The surface that concerns us belongs to an AAA family ATPase from Streptomycetaceae. It is formed by two helices and their neighbouring loops, where tryptophans, a methionine, prolines and small side chains lie among charged and polar groups. Our minibinder has 64 residues. Every structure and every effect on binding that follows is computed, not measured.

The target sequence: MVGENGALAGVTLPAGAQLVRTSSVWAVAEAVGQAMATQGAVCVFGDPGRGKTVAVRMALSEVPPGWKVTWVPVPVRPSVAGMRRAVFDALALAGRFPHTSALADAAVTEALGEARVLVVDEAQRLPVQCLEYLQILWDHPGTRITLVLVGAGSERALSRLPQLASRIGAWQEVPRLTGAEVATVVTGFHPLWRTLPAPDLTWIDRSCAHGTLCTWAALTAHLQNALLTAADASVDRALLRRLFKRVAPPL

The starting binder: MEFEEFIKFFRKFFREILANGGSPDALQFLLRFLIRFLEEDDDLSEDEIKELEELIKEVERALQ

Folding the sequences together gives this model.
Amino acid sequence: MVGENGALAGVTLPAGAQLVRTSSVWAVAEAVGQAMATQGAVCVFGDPGRGKTVAVRMALSEVPPGWKVTWVPVPVRPSVAGMRRAVFDALALAGRFPHTSALADAAVTEALGEARVLVVDEAQRLPVQCLEYLQILWDHPGTRITLVLVGAGSERALSRLPQLASRIGAWQEVPRLTGAEVATVVTGFHPLWRTLPAPDLTWIDRSCAHGTLCTWAALTAHLQNALLTAADASVDRALLRRLFKRVAPPL
Amino acid sequence: MEFEEFIKFFRKFFREILANGGSPDALQFLLRFLIRFLEEDDDLSEDEIKELEELIKEVERALQ
């Protein structure tokens, strides 16, 4: 759900931030749109922190009104039983989880009879038997699923089930922001960055964020907090270097 | 994304949908993105707005 300032359900932003539709959002939308025509599957991958989940959420905010979007979290310890429960819960069905796997699968397949994008985030964490379970749901003659598998390393995890991997219609990487993209994306993301000239934004990116959206979001939150606690503080390189130390992971 | 890259990307997207059978769901998905871009981008020239509106009409015609 896109709100008045571009906020989406399940996405938390620093105060005053707005989501920005990057080229990755358009690429994911294209992949999903093609998959909708065939009840196909998409794998969205890329290293951690590149904004894959946000890109998928933003792309899917525009699905047609006749389509539902269901986000299935991967359980802490993935198993077929756990995935069945996770899918059931994500569908928000009336009543309690059924007493038997057969009744649960019947309820799930009935609910998946409506046109639906089924998103599994952190799909790289799924063992083969869980991927097989998803394939069974996807192949069931009563379901109408467009499957979106998201995660760092999900492209390699899928190689362990060639029958599913061969049917992925699009392998969509979410890359780092290029140097050319940084200024536009970050100034669109938060007004705090609009007061800095492009060379300073380039310097921040080369020094700390390296085209990584999650790192830019963390820098934004830290900068915002620093400016709130020091009313006349200015954004200079000394302040930014202190924030880099807070954001960079320890060696 | 520059307008020229945007329009070229989405014209290709439209052609691919049609080549794959013209799914109404895929066309409506494309349409919603085009309308969103038109509504959110304040920097478009009159010629760019007209070109985007033309693409929107093409997609609408494909939907009937």

We begin with this binder as the working design, although it has no reliable placement on the target. All substitutions are in the binder.

## Trial 1

We try Ile17→Thr and Asp25→Ala, and the predicted verdict is a loss. The first helix becomes more polar, and the second gives up a negative charge. Neither version docks convincingly, so contacts cannot tell us why. We keep the start.

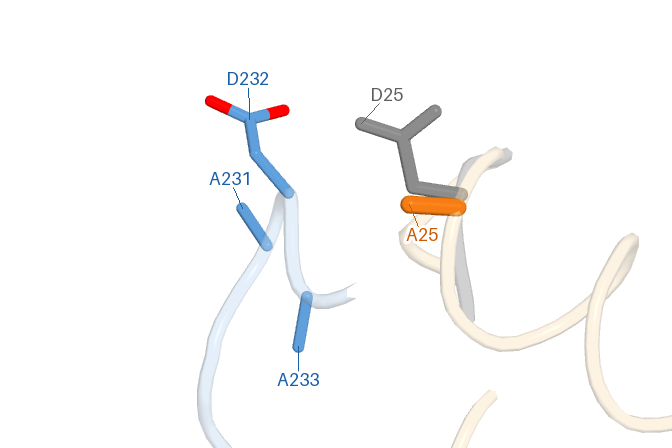
Asp25→Ala, with the old binder laid onto the new pose, shows the old side chain in gray, the new in orange, and target Ala231, Asp232 and Ala233 in blue. In every panel, a dashed line is a polar contact in that particular model; the description keeps to bonds found in a majority of the models.

## Trial 2

What Phe9→Val, Phe13→Tyr, Glu16→Arg and Ser23→Asp do, basically, is reduce predicted binding. The first helix loses a ring, gains a hydroxyl and reverses a charge, while the following loop gains an acid. Placement stays uncertain, and we discard the set.

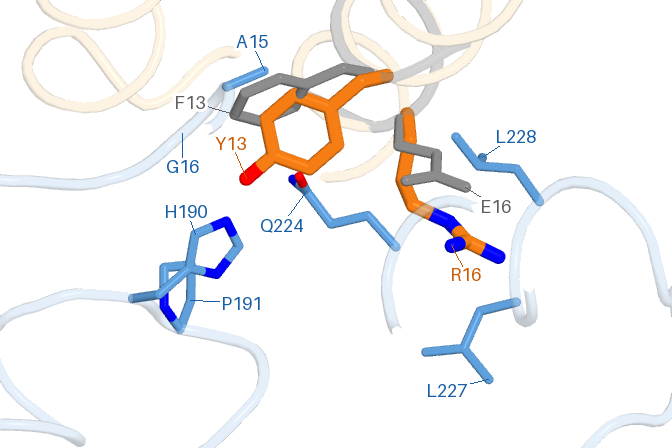
Phe13→Tyr and Glu16→Arg are overlaid near target His190, Pro191, Gln224 and Leu227.

## Trial 3

The variant with Phe9→Met, Ile17→Leu, Arg32→Leu and Glu40→Lys is predicted to bind the target worse. The first-helix changes preserve hydrophobic character, while the second helix loses one charge and reverses another. There is no dependable interface to interpret.

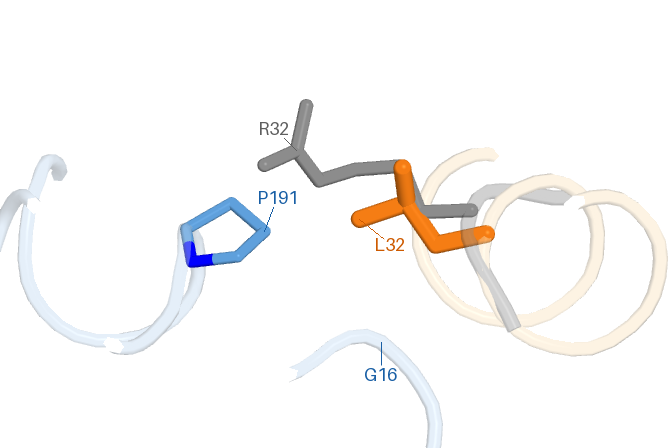
Arg32→Leu is overlaid beside target Gly16 and Pro191.

## Trial 4

Next come Phe13→Leu and Arg36→Ile. Computed verdict: a loss. Branched aliphatic groups replace a ring in the first helix and a positive charge in the second, without settling the binder anywhere.

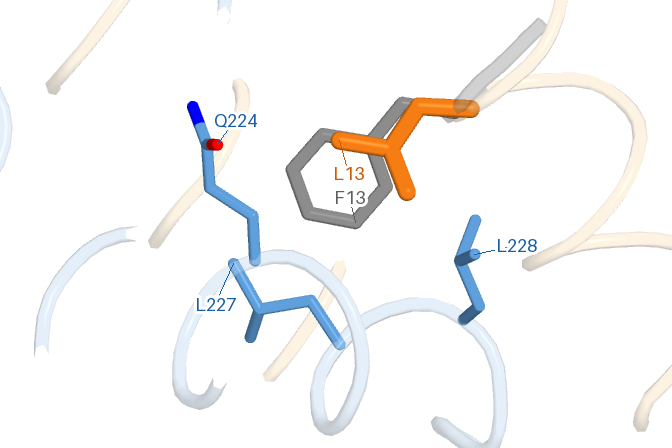
Phe13→Leu is overlaid near target Gln224, Leu227 and Leu228.

## Trial 5

What Ile17→Gln, Ala26→Arg and Arg32→Tyr do is weaken modelled binding. The first helix gains an amide, and the second gains a ring and has a positive charge moved toward its beginning. Without a trustworthy pose, the cause stays open.

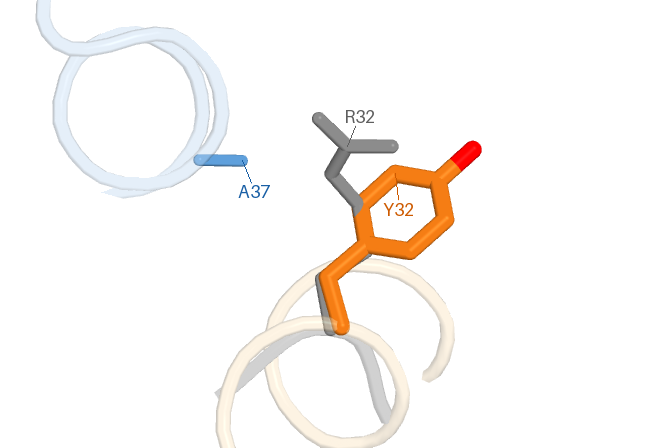
Arg32→Tyr is overlaid next to target Ala37.

## Trial 6

The variant with Phe9→Val and Glu40→Thr is expected to bind less well. Short, branched side chains replace a first-helix ring and a second-helix acid. Again we cannot locate the binder with confidence.

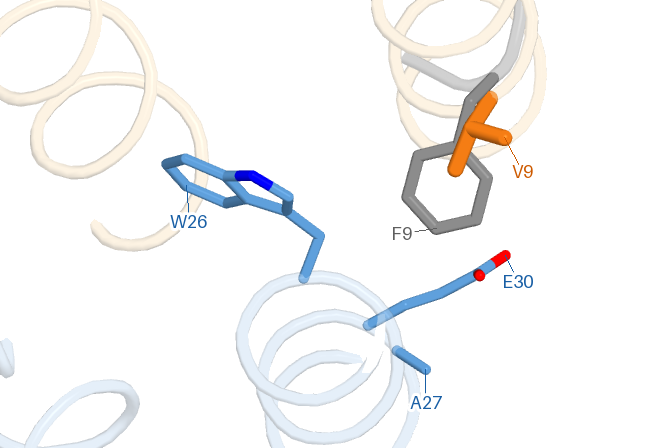
Phe9→Val appears with target Trp26, Ala27 and Glu30.

## Trial 7

Take Met1→Pro, Ala26→Ser, Gln28→Lys and Phe29→Lys. Predicted verdict: a loss. Proline constrains the amino terminus, and the beginning of the second helix becomes more polar and positive. Losing hydrophobic surface may hurt, but we have no reliable contacts to confirm that.

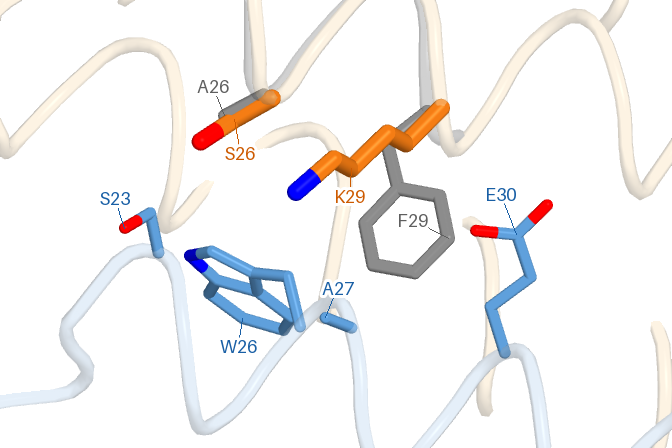
Phe29→Lys and Ala26→Ser are overlaid near target Ser23, Trp26, Ala27 and Glu30.

## Trial 8

The effect of Ile17→Thr, Asp25→Ala, Gln28→Glu and Phe29→Leu is to lower predicted binding. This repeats the first trial's pair, adding an acid and a smaller hydrophobic group in the second helix. The binding site remains unresolved.

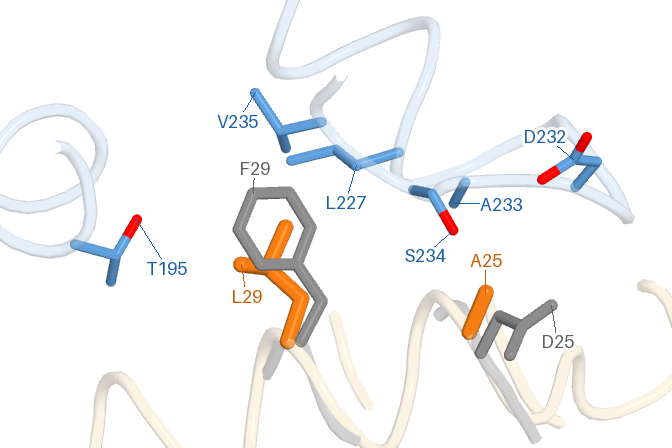
Phe29→Leu and Asp25→Ala are overlaid near target Thr195, Leu227, Asp232 and Val235.

## Trial 9

The variant with Phe13→Leu and Arg36→Asp binds worse in the prediction. It removes the same first-helix ring as trial 4, this time reversing the second-helix charge. No firm pose explains the loss, and the start is still our working design.

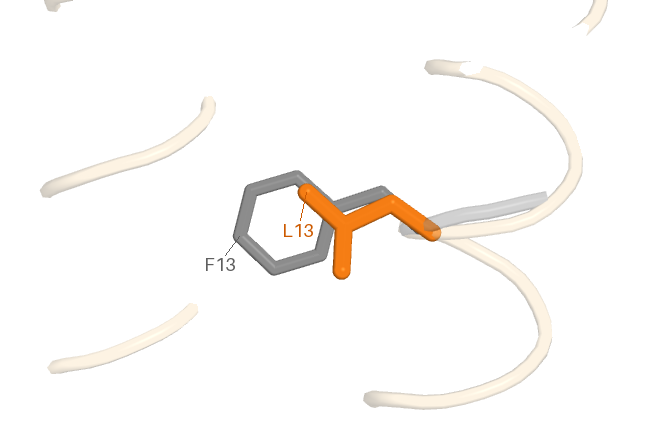
Phe13→Leu is overlaid with no target residue close enough to draw.

## Trial 10

We try Phe9→His and Asp25→Val. Computed verdict: a gain. Now the binder has a definite position. In its first helix, His9 rests against target Ser23 and Trp26. In its second, Val25 meets target Met36, Ala37 and Trp67.

That latter patch is nonpolar, so it plausibly suits valine better than aspartate, whose charge is costly to take out of water. Histidine, meanwhile, keeps a flat ring but is smaller and more polar than phenylalanine. We cannot divide the credit, and both substitutions enter the working design.

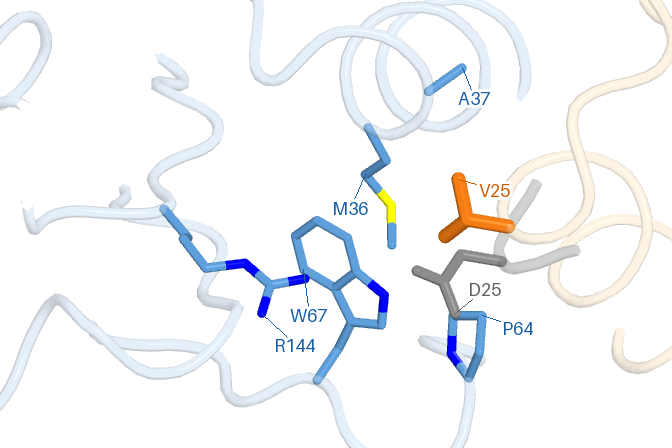
Asp25→Val appears with target Met36, Ala37, Pro64 and Trp67.

## Trial 11

What Glu5→Lys, Phe13→Glu, Val25→Ile and Glu40→Tyr do is sharply reduce predicted binding. The well-defined pose disappears.

In the working design, binder Phe13 lies against target Trp26, Ala29 and Glu30. A glutamate there would remove the ring and face another acid, a likely source of trouble. Tyrosine also cannot preserve the salt bridge from binder Glu40 to target Arg21, and isoleucine adds bulk at the nonpolar patch. Binder Glu5 has no consistent contact to lose. We keep none of these.

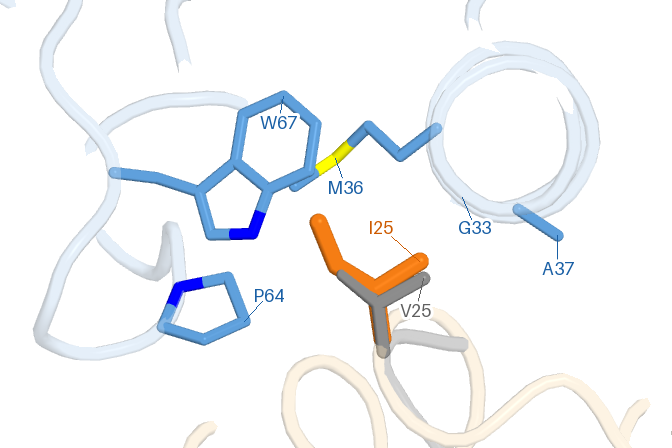
Val25→Ile is laid onto the earlier pose beside target Gly33, Met36, Ala37 and Trp67.

## Trial 12

The variant with Phe10→Tyr, Val25→Arg and Glu40→Leu is predicted to bind far worse. It too has no clear placement.

Binder Phe10 touches target Trp26, where an added hydroxyl may lack a partner. Arginine would bring a long, charged side chain to target Met36, Ala37 and Trp67, and leucine cannot form a salt bridge with target Arg21. Any of these could contribute, and the working design stands.

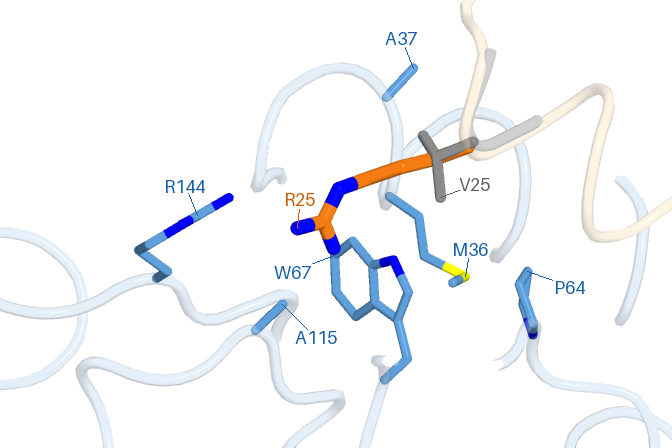
Val25→Arg is laid onto the earlier pose near target Met36, Ala37, Trp67 and Arg144.

## Trial 13

Now for Arg32→His and Glu40→Asp. Predicted verdict: a loss. Both shorten second-helix side chains, and the pose becomes uncertain.

Binder Arg32 lies along target Glu62, forms a salt bridge with it, and hydrogen-bonds to the backbone of target Glu62 and Val63. Histidine, shorter and mostly neutral, probably cannot do all that. Aspartate may also struggle to reach target Arg21. We leave both behind.

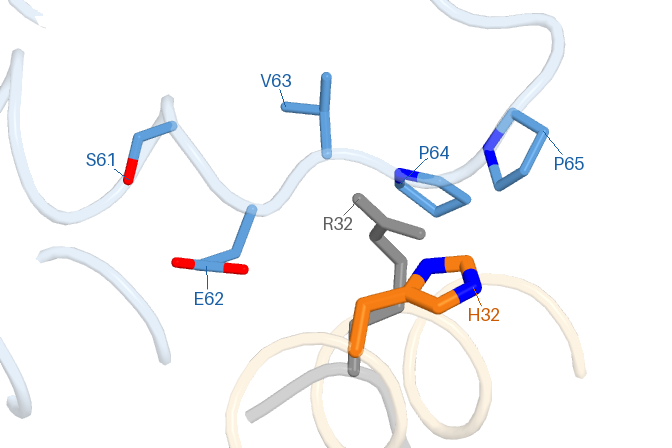
Arg32→His appears with target Ser61, Glu62, Val63 and Pro64.

## Trial 14

What Lys12→Arg, Ile17→Thr and Glu40→Asp do, basically, is boost predicted binding. In the binder's first helix, Arg12 keeps lysine's salt bridge to target Glu30, and Thr17 only grazes target Gln34, as isoleucine does. Binder Asp40 gives up the bridge to target Arg21, and binder Phe29 loses contact with target Ala29 and Val32.

These contacts do not explain the gain. Still, Glu40→Asp is evidently tolerable in this company, which points toward Arg32→His as the problem in the previous trial. All three substitutions join the working design.

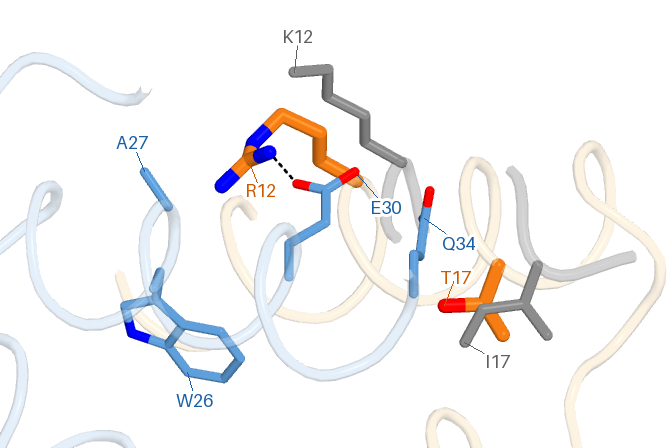
Lys12→Arg and Ile17→Thr appear with target Trp26, Ala27, Glu30 and Gln34.

## Trial 15

The variant with His9→Leu, Phe13→Trp, Glu16→Asp and Phe33→Tyr is expected to bind much worse. It no longer docks reliably.

All four positions touch the target in the working design. Binder His9, Phe13 and Phe33 gather around target Trp26, with both phenylalanines also meeting target Ala29, while binder Glu16 sits against the like charge of target Glu30. Enlarging both rings may crowd this shared surface, although the other changes could matter too. We discard the set.

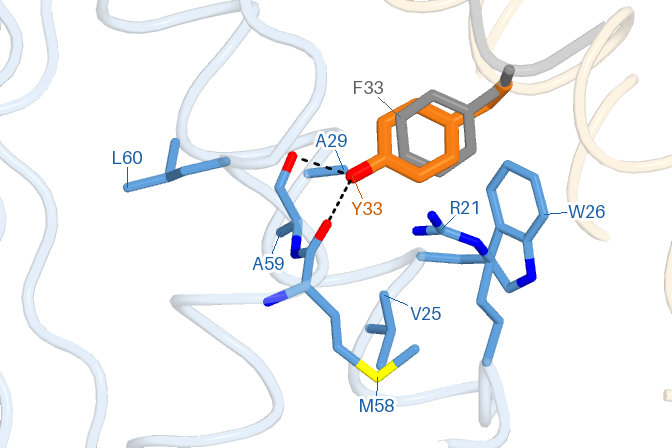
Phe33→Tyr appears with target Arg21, Val25, Trp26, Ala29 and Ala59.

## Trial 16

We try Glu2→Met and Gln28→Glu, and the computed verdict is a loss. Binder position 2, at the amino-terminal end, makes no lasting contact in either form. Position 28, in the second helix, touches target Pro64 as either amide or acid. Elsewhere, binder Met1 loses its contact with target Thr22, so a disturbed terminus is one possible explanation. The working design is unchanged.

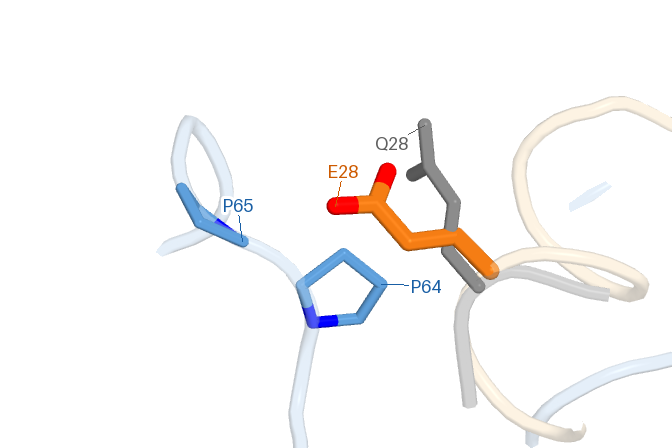
Gln28→Glu appears beside target Pro64 and Pro65.

## Trial 17

What Ile7→Met, His9→Ile, Gln28→Glu and Phe33→Val do is greatly boost predicted binding. Where binder His9 meets target Ser23 and Trp26, Ile9 lies against target Glu30. Binder Val33 keeps phenylalanine's contacts with target Trp26 and Glu62 but lets go of Ala29. Binder position 7 still has no steady contact, and position 28 stays on target Pro64.

The neighbours adjust too. Binder Phe29 regains target Ala29, and binder Phe13 leaves target Trp26 and reaches Gly33. Target Ala37 loses binder Val25 but gains binder Ser23, and binder Glu16 is no longer close to the negative charge of target Glu30.

Perhaps the smaller side chain at position 33 lets the helices settle differently and eases that repulsion, but no variant isolates it. We carry all four substitutions forward.

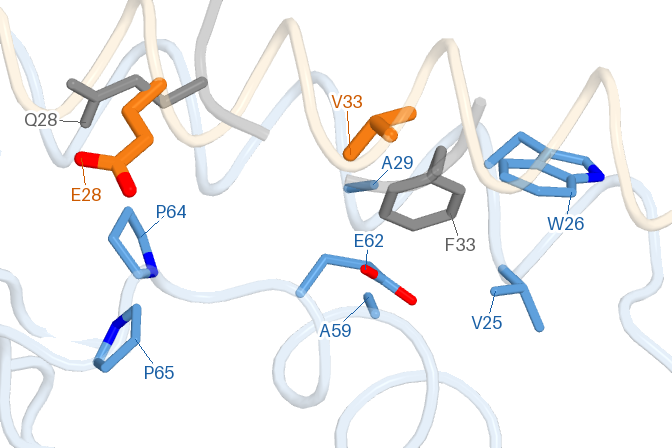
Phe33→Val and Gln28→Glu appear with target Trp26, Ala29, Glu62 and Pro64.

## What this target wants

The design from trial 17 is our best overall, with a confidently modelled interface and far better predicted binding than the start. It carries Ile7→Met, Phe9→Ile, Lys12→Arg, Ile17→Thr, Asp25→Val, Gln28→Glu, Phe33→Val and Glu40→Asp.

Its sequence: MEFEEFMKIFRRFFRETLANGGSPVALEFLLRVLIRFLEDDDDLSEDEIKELEELIKEVERALQ

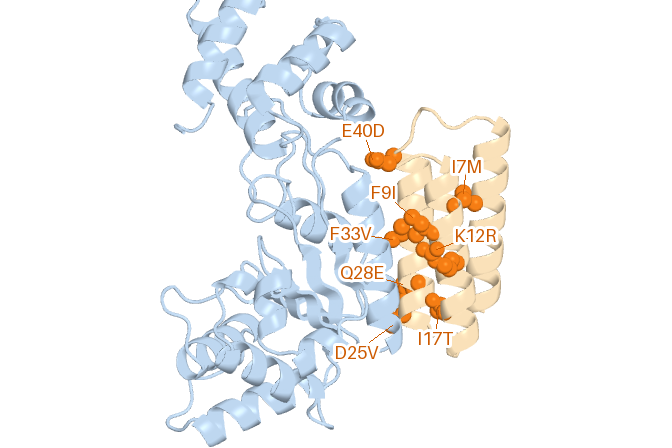
The final complex shows the target in pale blue and the binder in pale orange, with side chains that differ from the start as orange spheres.

The predictions favor a hydrophobic face spread across two binder helices. Binder Met1, Phe6, Phe10, Val33 and Phe37 surround target Trp26. Binder Phe13 and Phe29 cover target Gly33, where the absence of a side chain leaves room for rings, and Phe29 extends to target Ala29, Met36 and Pro64. At binder position 25, the favored design has a compact, nonpolar valine against target Met36, Pro64 and Trp67, and at position 9 an isoleucine along target Glu30.

Around that face, they favor polar partners. Binder Arg32 hydrogen-bonds to the backbone of target Glu62, and binder Arg36 forms a salt bridge with that same glutamate, despite lying near target Arg21. Binder Glu16 hydrogen-bonds to target Gln34, and in this final pose binder Asp40 does pair with target Arg21.

The predictions argue against a charge at binder position 13 or 25, larger rings at 10, 13 and 33, and giving up the arginine at 32. Each warning is an inference from substitutions made in groups, and company matters: Ile17→Thr, Gln28→Glu and Glu40→Asp all appear in losing variants as well as in the best design.